Biochemist: The target is a PaaI family thioesterase from Pseudomonadota: MSLLSKDAQIFLATGFKSAPVAKTMGLILTYDDEGNAQIAWKREPGYDHGMGDTHGGIFCTMLDSAGWFTVAAQCKKMVVTSDLHVRMLQPAKQQDLVATARMVRSGGKLAVASMELHSADGQLVATGTASFAILGDLPI

The starting design is a 64-residue minibinder: MSEEELEKFIEELAYRYARVIMKKLGLPPMTERVAKRLIEMLKEQDPEERDALIKIMIRYIERN

A model of the two together, with the target as the first chain:
């Protein structure tokens, strides 16, 4: 991994750690050896829907974050989510969750990622795809 | 470096960094808000993480 790629991950991980949404929800960002983001979340009942399991909005936030931070780090770009498509496959069953992502395609104006959400028992809870508009370079 | 000297360094660095970014983006009026956010972020980090980010910020300022 190049020095500039390492700087991108440090910059983005530091920023996410301080982000209000990450603090409020308790989201933890790490990067794997391939430069893909991993978003971890410890089960918190305060985010349950009325039937007593984790709200689908948590899935969406985690998937979007995994895709966003993967694209931003690998492209070294500031991005904004243009669209997010999620398939919710099964309930979380009150478990801790991890979202992962991979780059599908990057261009000059747009990047696409795919994402997966797994529960602590290893089950696939949701999948996602997202498009990210490229706004400019990261300030690294 | 004393804690007071470090805080002044962080504040000055954050403003310089934010000014460069906001000028490039065509958003100079946002400089103060971004700098204040950066100061808060830097103060939240442990010394090792903070120093790594500071190096990135300095290199960026020097290149731009």
């Amino acid at each position: 991994m190049s020095l500039l790629s390492k700087d991108a991950q440090i910059f983005l991980a530091t920023g996410f750690k301080s982000a209000p949404v990450a603090k409020t929800m308790g989201l933890i960002l790490t990067y794997d050896d391939e430069g893909n983001a991993q978003i971890a979340w410890k089960r918190e009942p305060g985010y349950d829907h009325g039937m007593g399991d984790t709200h689908g909005g948590i899935f969406c936030t985690m998937l979007d974050s995994a895709g966003w931070f993967t694209v931003a780090a690998q492209c070294k770009k500031m991005v904004v989510t243009s669209d997010l498509h999620v398939r919710m496959l099964q309930p979380a069953k009150q478990q801790d969750l991890v979202a992962t992502a991979r780059m599908v395609r990057s261009g000059g104006k747009l990047a696409v990622a795919s994402m997966e959400l797994h529960s602590a028992d290893g089950q696939l809870v949701a999948t996602g795809t997202a498009s990210f508009a490229i706004l400019g370079d990261l300030p690294i | 470096m004393s804690e007071e000297e470090l805080e002044k360094f962080i504040e000055e660095l954050a403003y310089r960094y934010a000014r460069v970014i906001m000028k490039k983006l065509g958003l100079p009026p946002m400089t103060e808000r971004v700098a204040k956010r950066l100061i808060e972020m830097l103060k939240e980090q442990d010394p090792e993480e903070r120093d790594a980010l500071i190096k990135i910020m300095i290199r960026y300022i020097e290149r731009n």

Where do they meet?

Structural biologist: The target offers a helical surface, with hydrophobic Ile10 and Phe11, small Thr14, Gly15 and Ser18, and charged Asp7, Lys17 and Lys23. Ala19, Pro20 and the loop residues Pro139 and Ile140 complete the site. All structures and outcomes here are computed predictions, untested by experiment.

Biochemist: Does Ile21Phe/Met41Gln/Tyr60Ile gain or lose affinity relative to the start?

Structural biologist: It loses much of its predicted affinity. Originally, Ile21 and Tyr60 meet target Pro139, and Met41 covers target Thr14 and Ser18. The mutant has no reliable placement, perhaps because both patches change together.

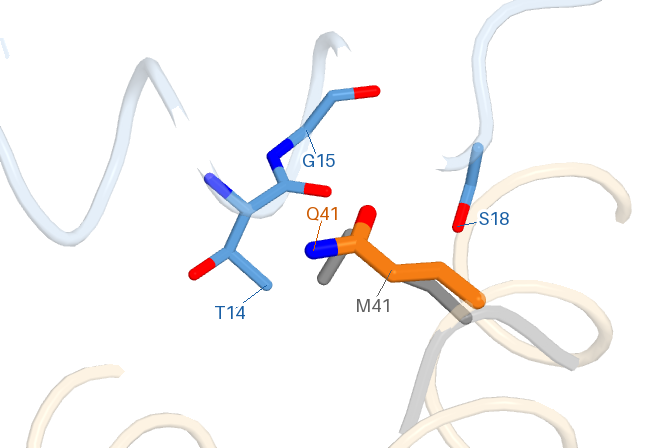
Met41Gln beside target Thr14, Gly15 and Ser18, with the old side chain gray, the new orange and the target blue. In every panel, a dashed line is a polar contact in that particular model; the description keeps to bonds found in a majority of the models.

Biochemist: With Ala52Leu/Tyr60Gln/Arg63Met, does the binder hold on any differently?

Structural biologist: Yes, its predicted hold is far weaker. Ala52 only grazes target Ile10, but Tyr60 lies against the target loop and Arg63 hydrogen-bonds to its Ile140 backbone. Methionine cannot donate that bond, which may help explain why no convincing complex emerges.

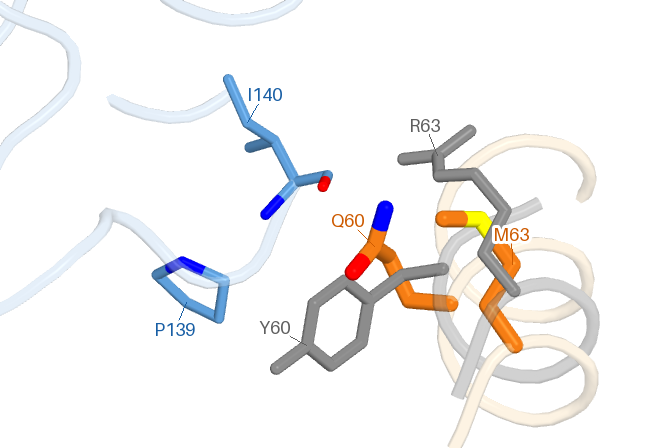
Tyr60Gln and Arg63Met beside target Pro139 and Ile140.

Biochemist: Is the binder improved by Gln45Ser/Leu53Gln/Tyr60Met?

Structural biologist: It appears not; predicted binding worsens sharply. Gln45 rests on target Thr14, and Leu53 on target Phe11 and Thr14. Shortening one, making the other polar and removing Tyr60's ring plausibly erodes the packing, though the mutant's position is uncertain.

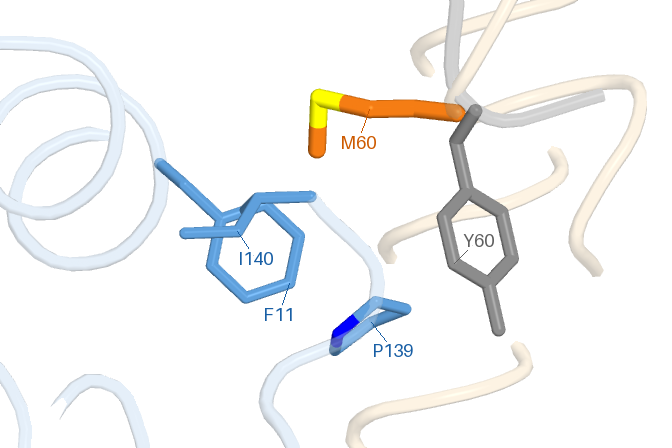
Tyr60Met with target Phe11, Pro139 and Ile140.

Biochemist: Does Tyr17Ala/Glu40Lys/Arg63Met raise or lower affinity?

Structural biologist: It greatly lowers predicted affinity, leaving no dependable pose. Glu40 has no steady partner, whereas Tyr17 and Arg63 hydrogen-bond to the target backbone at Pro139 and Ile140. Neither replacement can do so, which may release that loop.

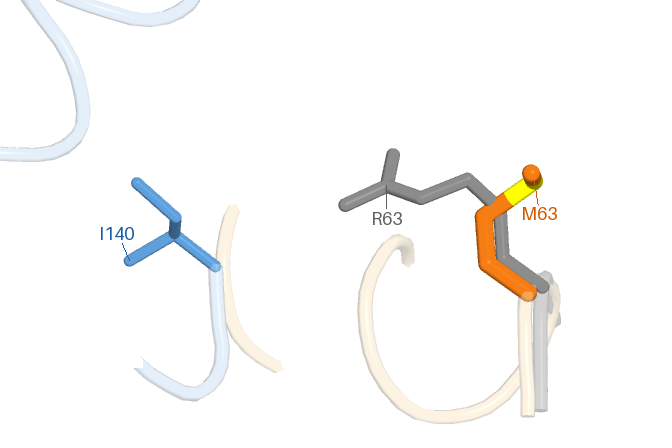
Arg63Met near target Ile140, overlaid on the earlier design's pose.

Biochemist: Does Glu40Gln/Met41Ile change the binder's hold?

Structural biologist: Yes, it is predicted to hold on better, and becomes the running best. Ile41 keeps methionine's contacts with target Thr14 and Ser18, Gln40 brushes target Ser18 and Lys23, and binder Gln45 gains a hydrogen bond to Thr14's backbone. The less flexible isoleucine may seat the helix better, but neither mutation is tested alone.

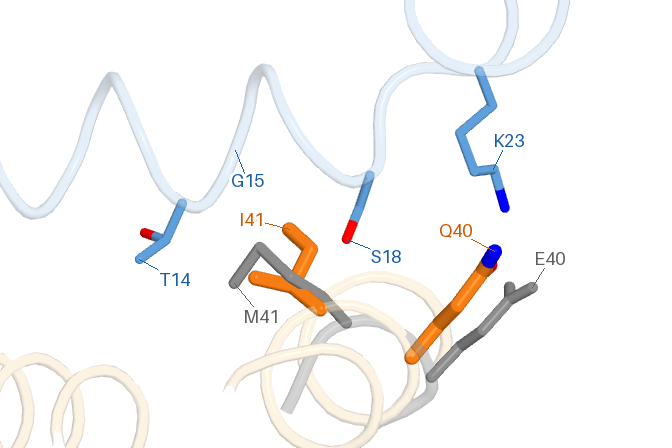
Met41Ile and Glu40Gln with target Thr14, Gly15, Ser18 and Lys23.

Biochemist: Is Tyr17Trp/Ile21Ala/Gln45Ala an improvement on that?

Structural biologist: Apparently not; predicted binding is about the same, so the running best stays. Trp17 still meets target Phe11 and Pro139 but lacks tyrosine's hydrogen bond. Ala21 scarcely reaches Pro139, and Ala45 lets go of target Thr14. The large ring and a new bond from binder Arg37 to target Ser18 may compensate.

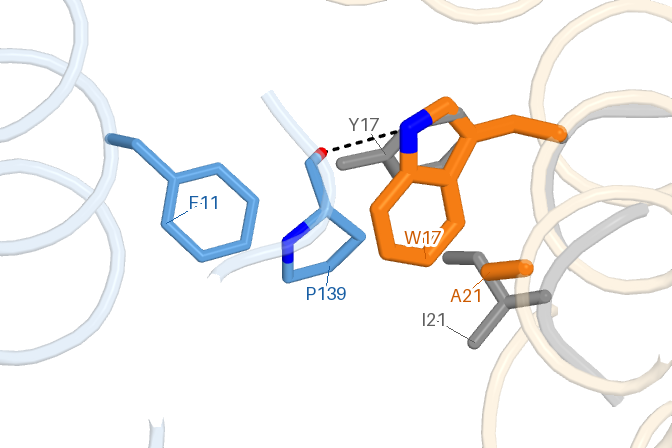
Tyr17Trp and Ile21Ala beside target Phe11 and Pro139.

Biochemist: Does Ile56Ala/Arg59Tyr/Arg63Val gain or lose affinity?

Structural biologist: It loses heavily in the prediction and cannot be placed reliably. Ile56 spans target Asp7, Ile10 and Ile140, Arg59 forms a salt bridge with Asp7, and Arg63 bonds to Ile140. The replacements strip bulk and charge from the third helix, probably loosening it.

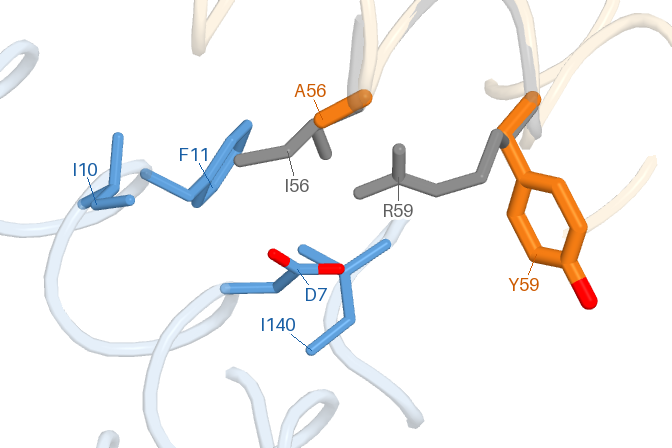
Ile56Ala and Arg59Tyr overlaid on the earlier pose, with target Asp7, Ile10, Phe11 and Ile140.

Biochemist: If we swap in Ile21Ala/Arg37His/Gln40Arg, does the hold differ?

Structural biologist: Not really; the modelled hold is similar, and the mutant is set aside. His37 loses Arg37's hydrogen bond to the target's Ser18 backbone, but Arg40 supplies one, albeit near the target's positive Lys23. These effects may balance, and Ala21's weaker contact with target Pro139 again seems tolerable.

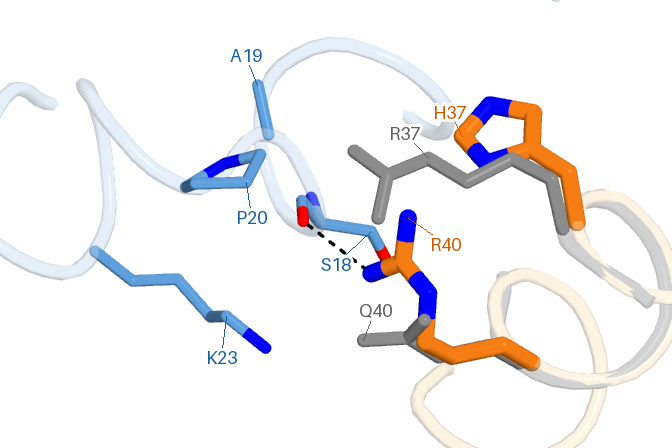
Arg37His and Gln40Arg with target Ser18, Ala19, Pro20 and Lys23.

Biochemist: Does Phe9Tyr/Met30Glu/Leu38Phe improve the binder?

Structural biologist: It appears so; predicted binding improves, and all three mutations carry forward. Leu38 has no steady target contact, while Phe38 reaches target Phe11. Packing between aromatic rings is a plausible cause, although positions 9 and 30, off the interface, could contribute indirectly.

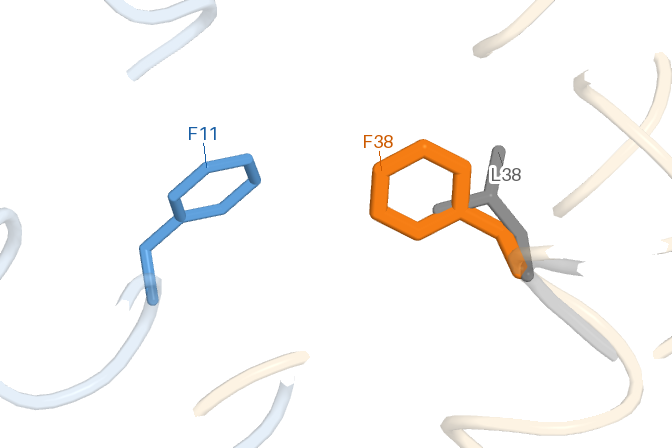
Leu38Phe beside target Phe11.

Biochemist: Which way does Tyr17Val/Asp46Tyr/Arg63Val move affinity?

Structural biologist: Predicted affinity falls steeply, with no trustworthy pose. Asp46 only skims target Lys17, so the likelier cause lies at the target's Pro139 and Ile140, where short valines offer neither the reach nor the hydrogen bonds of Tyr17 and Arg63.

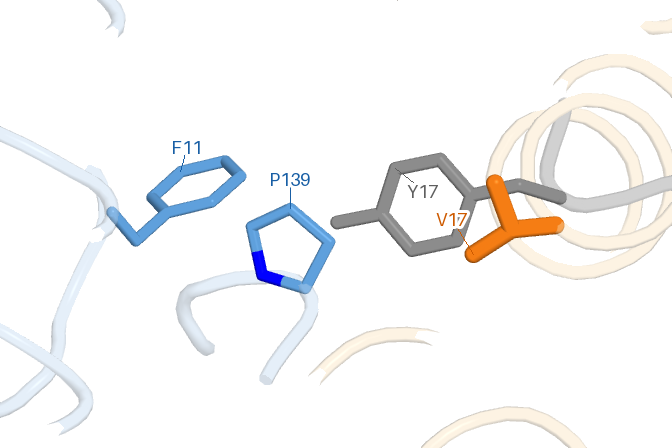
Tyr17Val with target Phe11 and Pro139.

Biochemist: Does Lys8Glu/Gln40Lys alter the grip?

Structural biologist: Not really; the predicted grip is as before, so neither is kept. Position 8 stays off the interface. Lys40 replaces a glancing contact with a positive charge near target Lys23, but flexible lysines may ease any repulsion.

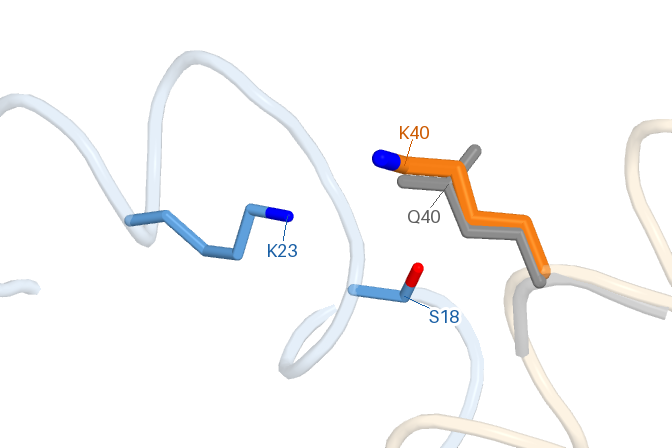
Gln40Lys beside target Ser18 and Lys23.

Biochemist: Is the binder better with Tyr17Phe/Phe38Ile/Arg59Lys?

Structural biologist: It appears not; computed binding is far worse. Lys59 preserves the salt bridge to target Asp7, but Phe17 cannot hydrogen-bond to target Pro139, Ile38 misses target Phe11, and binder Ile41 loses contact with target Thr14 and Gly15. Since the Trp17 mutant tolerates losing that hydrogen bond, I suspect the lost packing matters more.

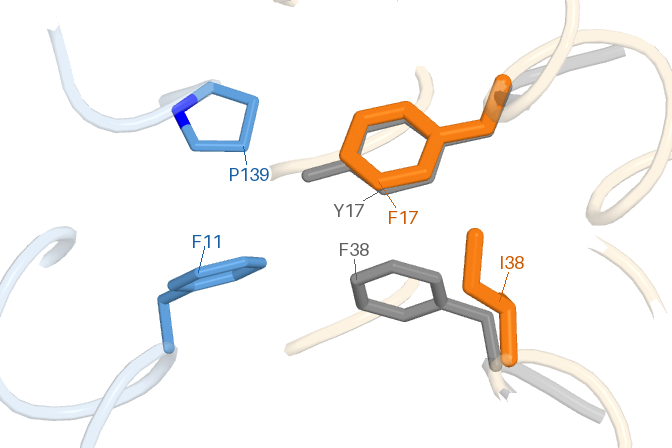
Tyr17Phe and Phe38Ile with target Phe11 and Pro139.

Biochemist: Does Phe38Tyr/Glu44Asp/Tyr60Arg gain or lose affinity?

Structural biologist: Neither, by prediction, so the running best stands. Tyr38 still meets target Phe11, and Asp44 retains the hydrogen bond to target Ser18 and salt bridge to target Lys23. Arg60 lies along target Pro139 and Ile140, its long chain and flat tip perhaps replacing the ring. Elsewhere, binder Tyr17 loses packing against Pro139, while binder Leu53 gains it against target Thr14.

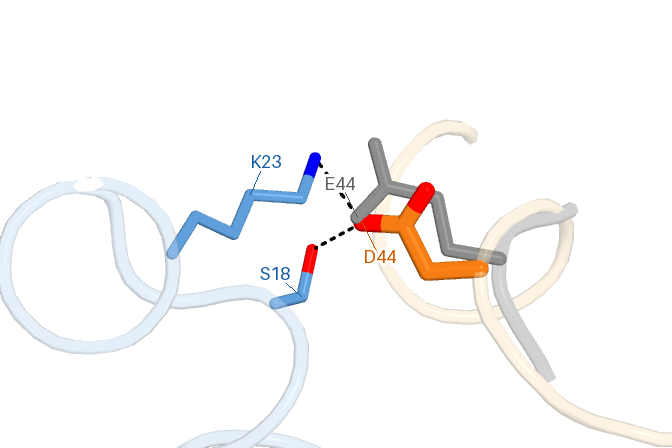
Glu44Asp beside target Ser18 and Lys23.

Biochemist: Does the Glu49Trp/Arg59Leu/Tyr60Met mutant hold on differently?

Structural biologist: Yes, it is expected to hold far more weakly, and its placement is unresolved. Glu49 and Arg59 pair with target Lys17 and Asp7, respectively. Hydrophobic replacements cannot form those salt bridges, and tryptophan's bulk or the loss of Tyr60's ring may add to the damage.

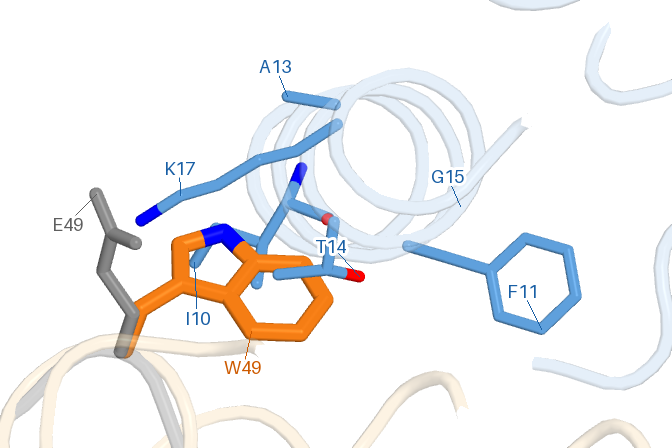
Glu49Trp overlaid on the earlier pose, near target Ile10, Thr14 and Lys17.

Biochemist: Does Arg37Val/Ala52Leu/Leu53Phe make a better binder?

Structural biologist: It seems not; predicted binding worsens. Phe53 touches target Thr14 as well as Phe11, but Val37 gives up target Ser18, and Leu52 loses alanine's contact with target Ile10. Binder Ile41's packing and Gln45's hydrogen bond at Thr14 also disappear, suggesting that the larger side chains shift the fit.

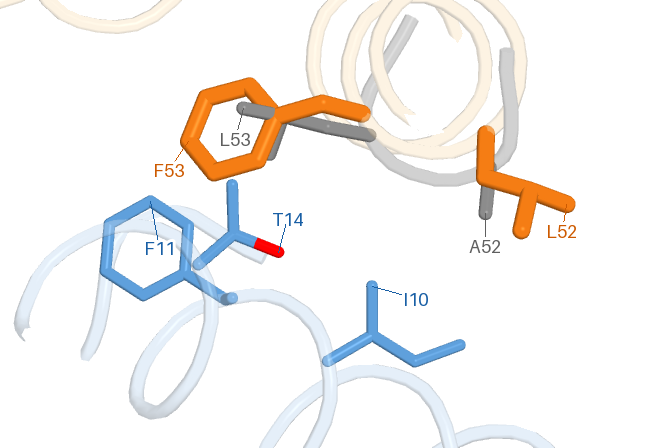
Leu53Phe and Ala52Leu with target Ile10, Phe11 and Thr14.

Biochemist: Is affinity gained or lost with Ile21Val/Glu32Asp/Glu49Gln?

Structural biologist: It gains predicted affinity and becomes the running best. Val21 still rests on target Pro139, position 32 remains off the interface, and Gln49 trades the salt bridge with target Lys17 for faint contacts with target Ile10 and Thr14. These contacts don't explain the gain.

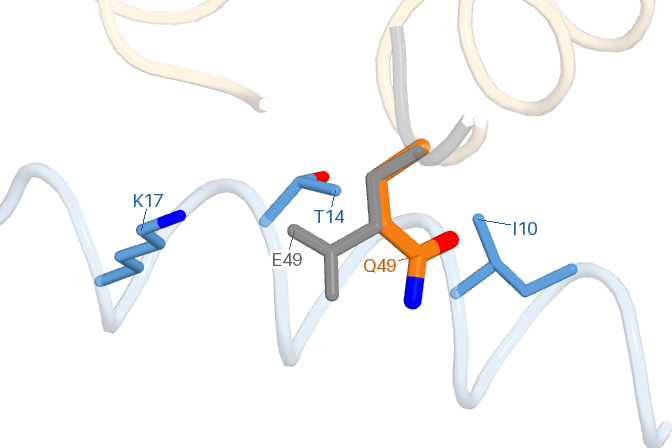
Glu49Gln with target Ile10, Thr14 and Lys17.

Biochemist: Is the hold any different with Glu11Ile/Asp46Glu?

Structural biologist: Not really; the computed hold is similar, and neither is adopted. Binder position 11 has no steady target contact either way, and Glu46, though longer than aspartate, still only grazes target Lys17.

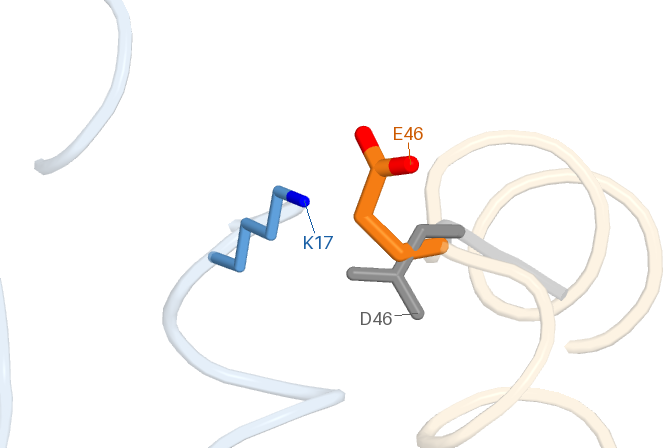
Asp46Glu beside target Lys17.

Biochemist: Is the binder improved by Arg37Met/Asp46Glu?

Structural biologist: It appears not; predicted binding hardly changes, so the running best remains. Met37 loses arginine's hydrogen bonds and packing at target Ser18, while Glu46 stays peripheral. A new backbone hydrogen bond between binder Glu44 and target Lys17 may offset the loss.

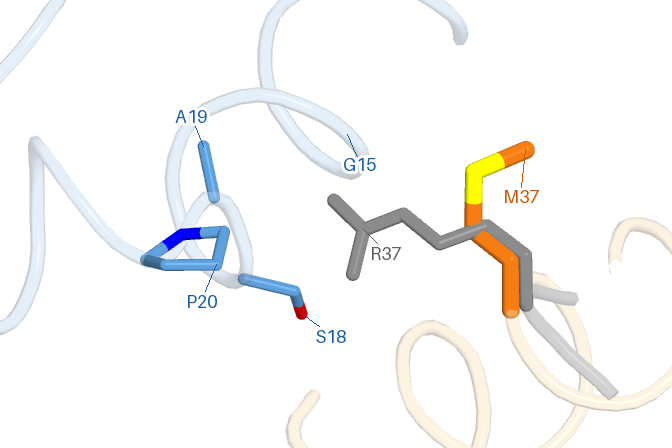
Arg37Met with target Gly15, Ser18, Ala19 and Pro20.

Biochemist: Which design is best overall?

Structural biologist: The one combining Glu40Gln/Met41Ile, Phe9Tyr/Met30Glu/Leu38Phe and Ile21Val/Glu32Asp/Glu49Gln. It has a confidently modelled interface and is predicted to bind far better than the start: MSEEELEKYIEELAYRYARVVMKKLGLPPETDRVAKRFIQILKEQDPEQRDALIKIMIRYIERN

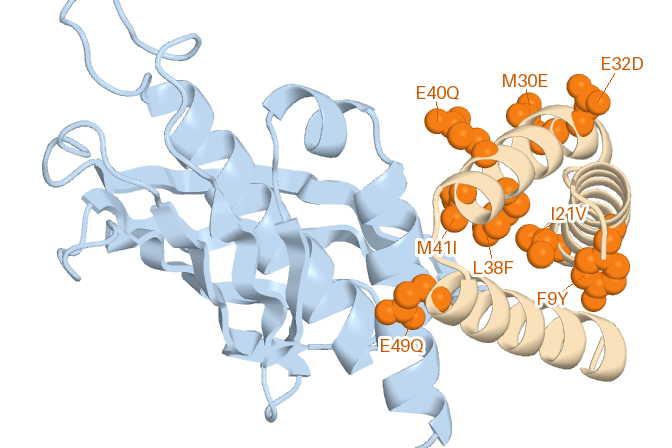
The final complex, with the target pale blue, the binder pale orange and side chains that differ from the start as orange spheres.

Biochemist: What does this target want from a binder?

Structural biologist: The mutations come in groups, so individual preferences are inferences. The predictions favor hydrophobic packing along the target helix: an aromatic at binder position 38 and leucine at 53 against target Phe11, isoleucine at 41 over target Thr14, Gly15 and Ser18, and alanine at 52 and isoleucine at 56 against target Ile10.

At the target's Pro139 and Ile140, they favor tyrosine or tryptophan at binder position 17, a modest aliphatic side chain at 21, tyrosine or arginine at 60, and arginine at 63 to bond to the backbone. Around the edges, they favor a positive charge at 59 for target Asp7 and an acid at 44 for target Ser18 and Lys23. The hydrogen bonds of binder Arg37 and Gln45 look replaceable, and the salt bridge to target Lys17 dispensable.

They argue against enlarging 52 and 53 together, giving up the ring at 38, or stripping several contacts from the third helix. Above all, they favor keeping the target loop engaged: every mutant that removes Arg63, or puts isoleucine, glutamine or methionine at 60, is predicted to bind far worse.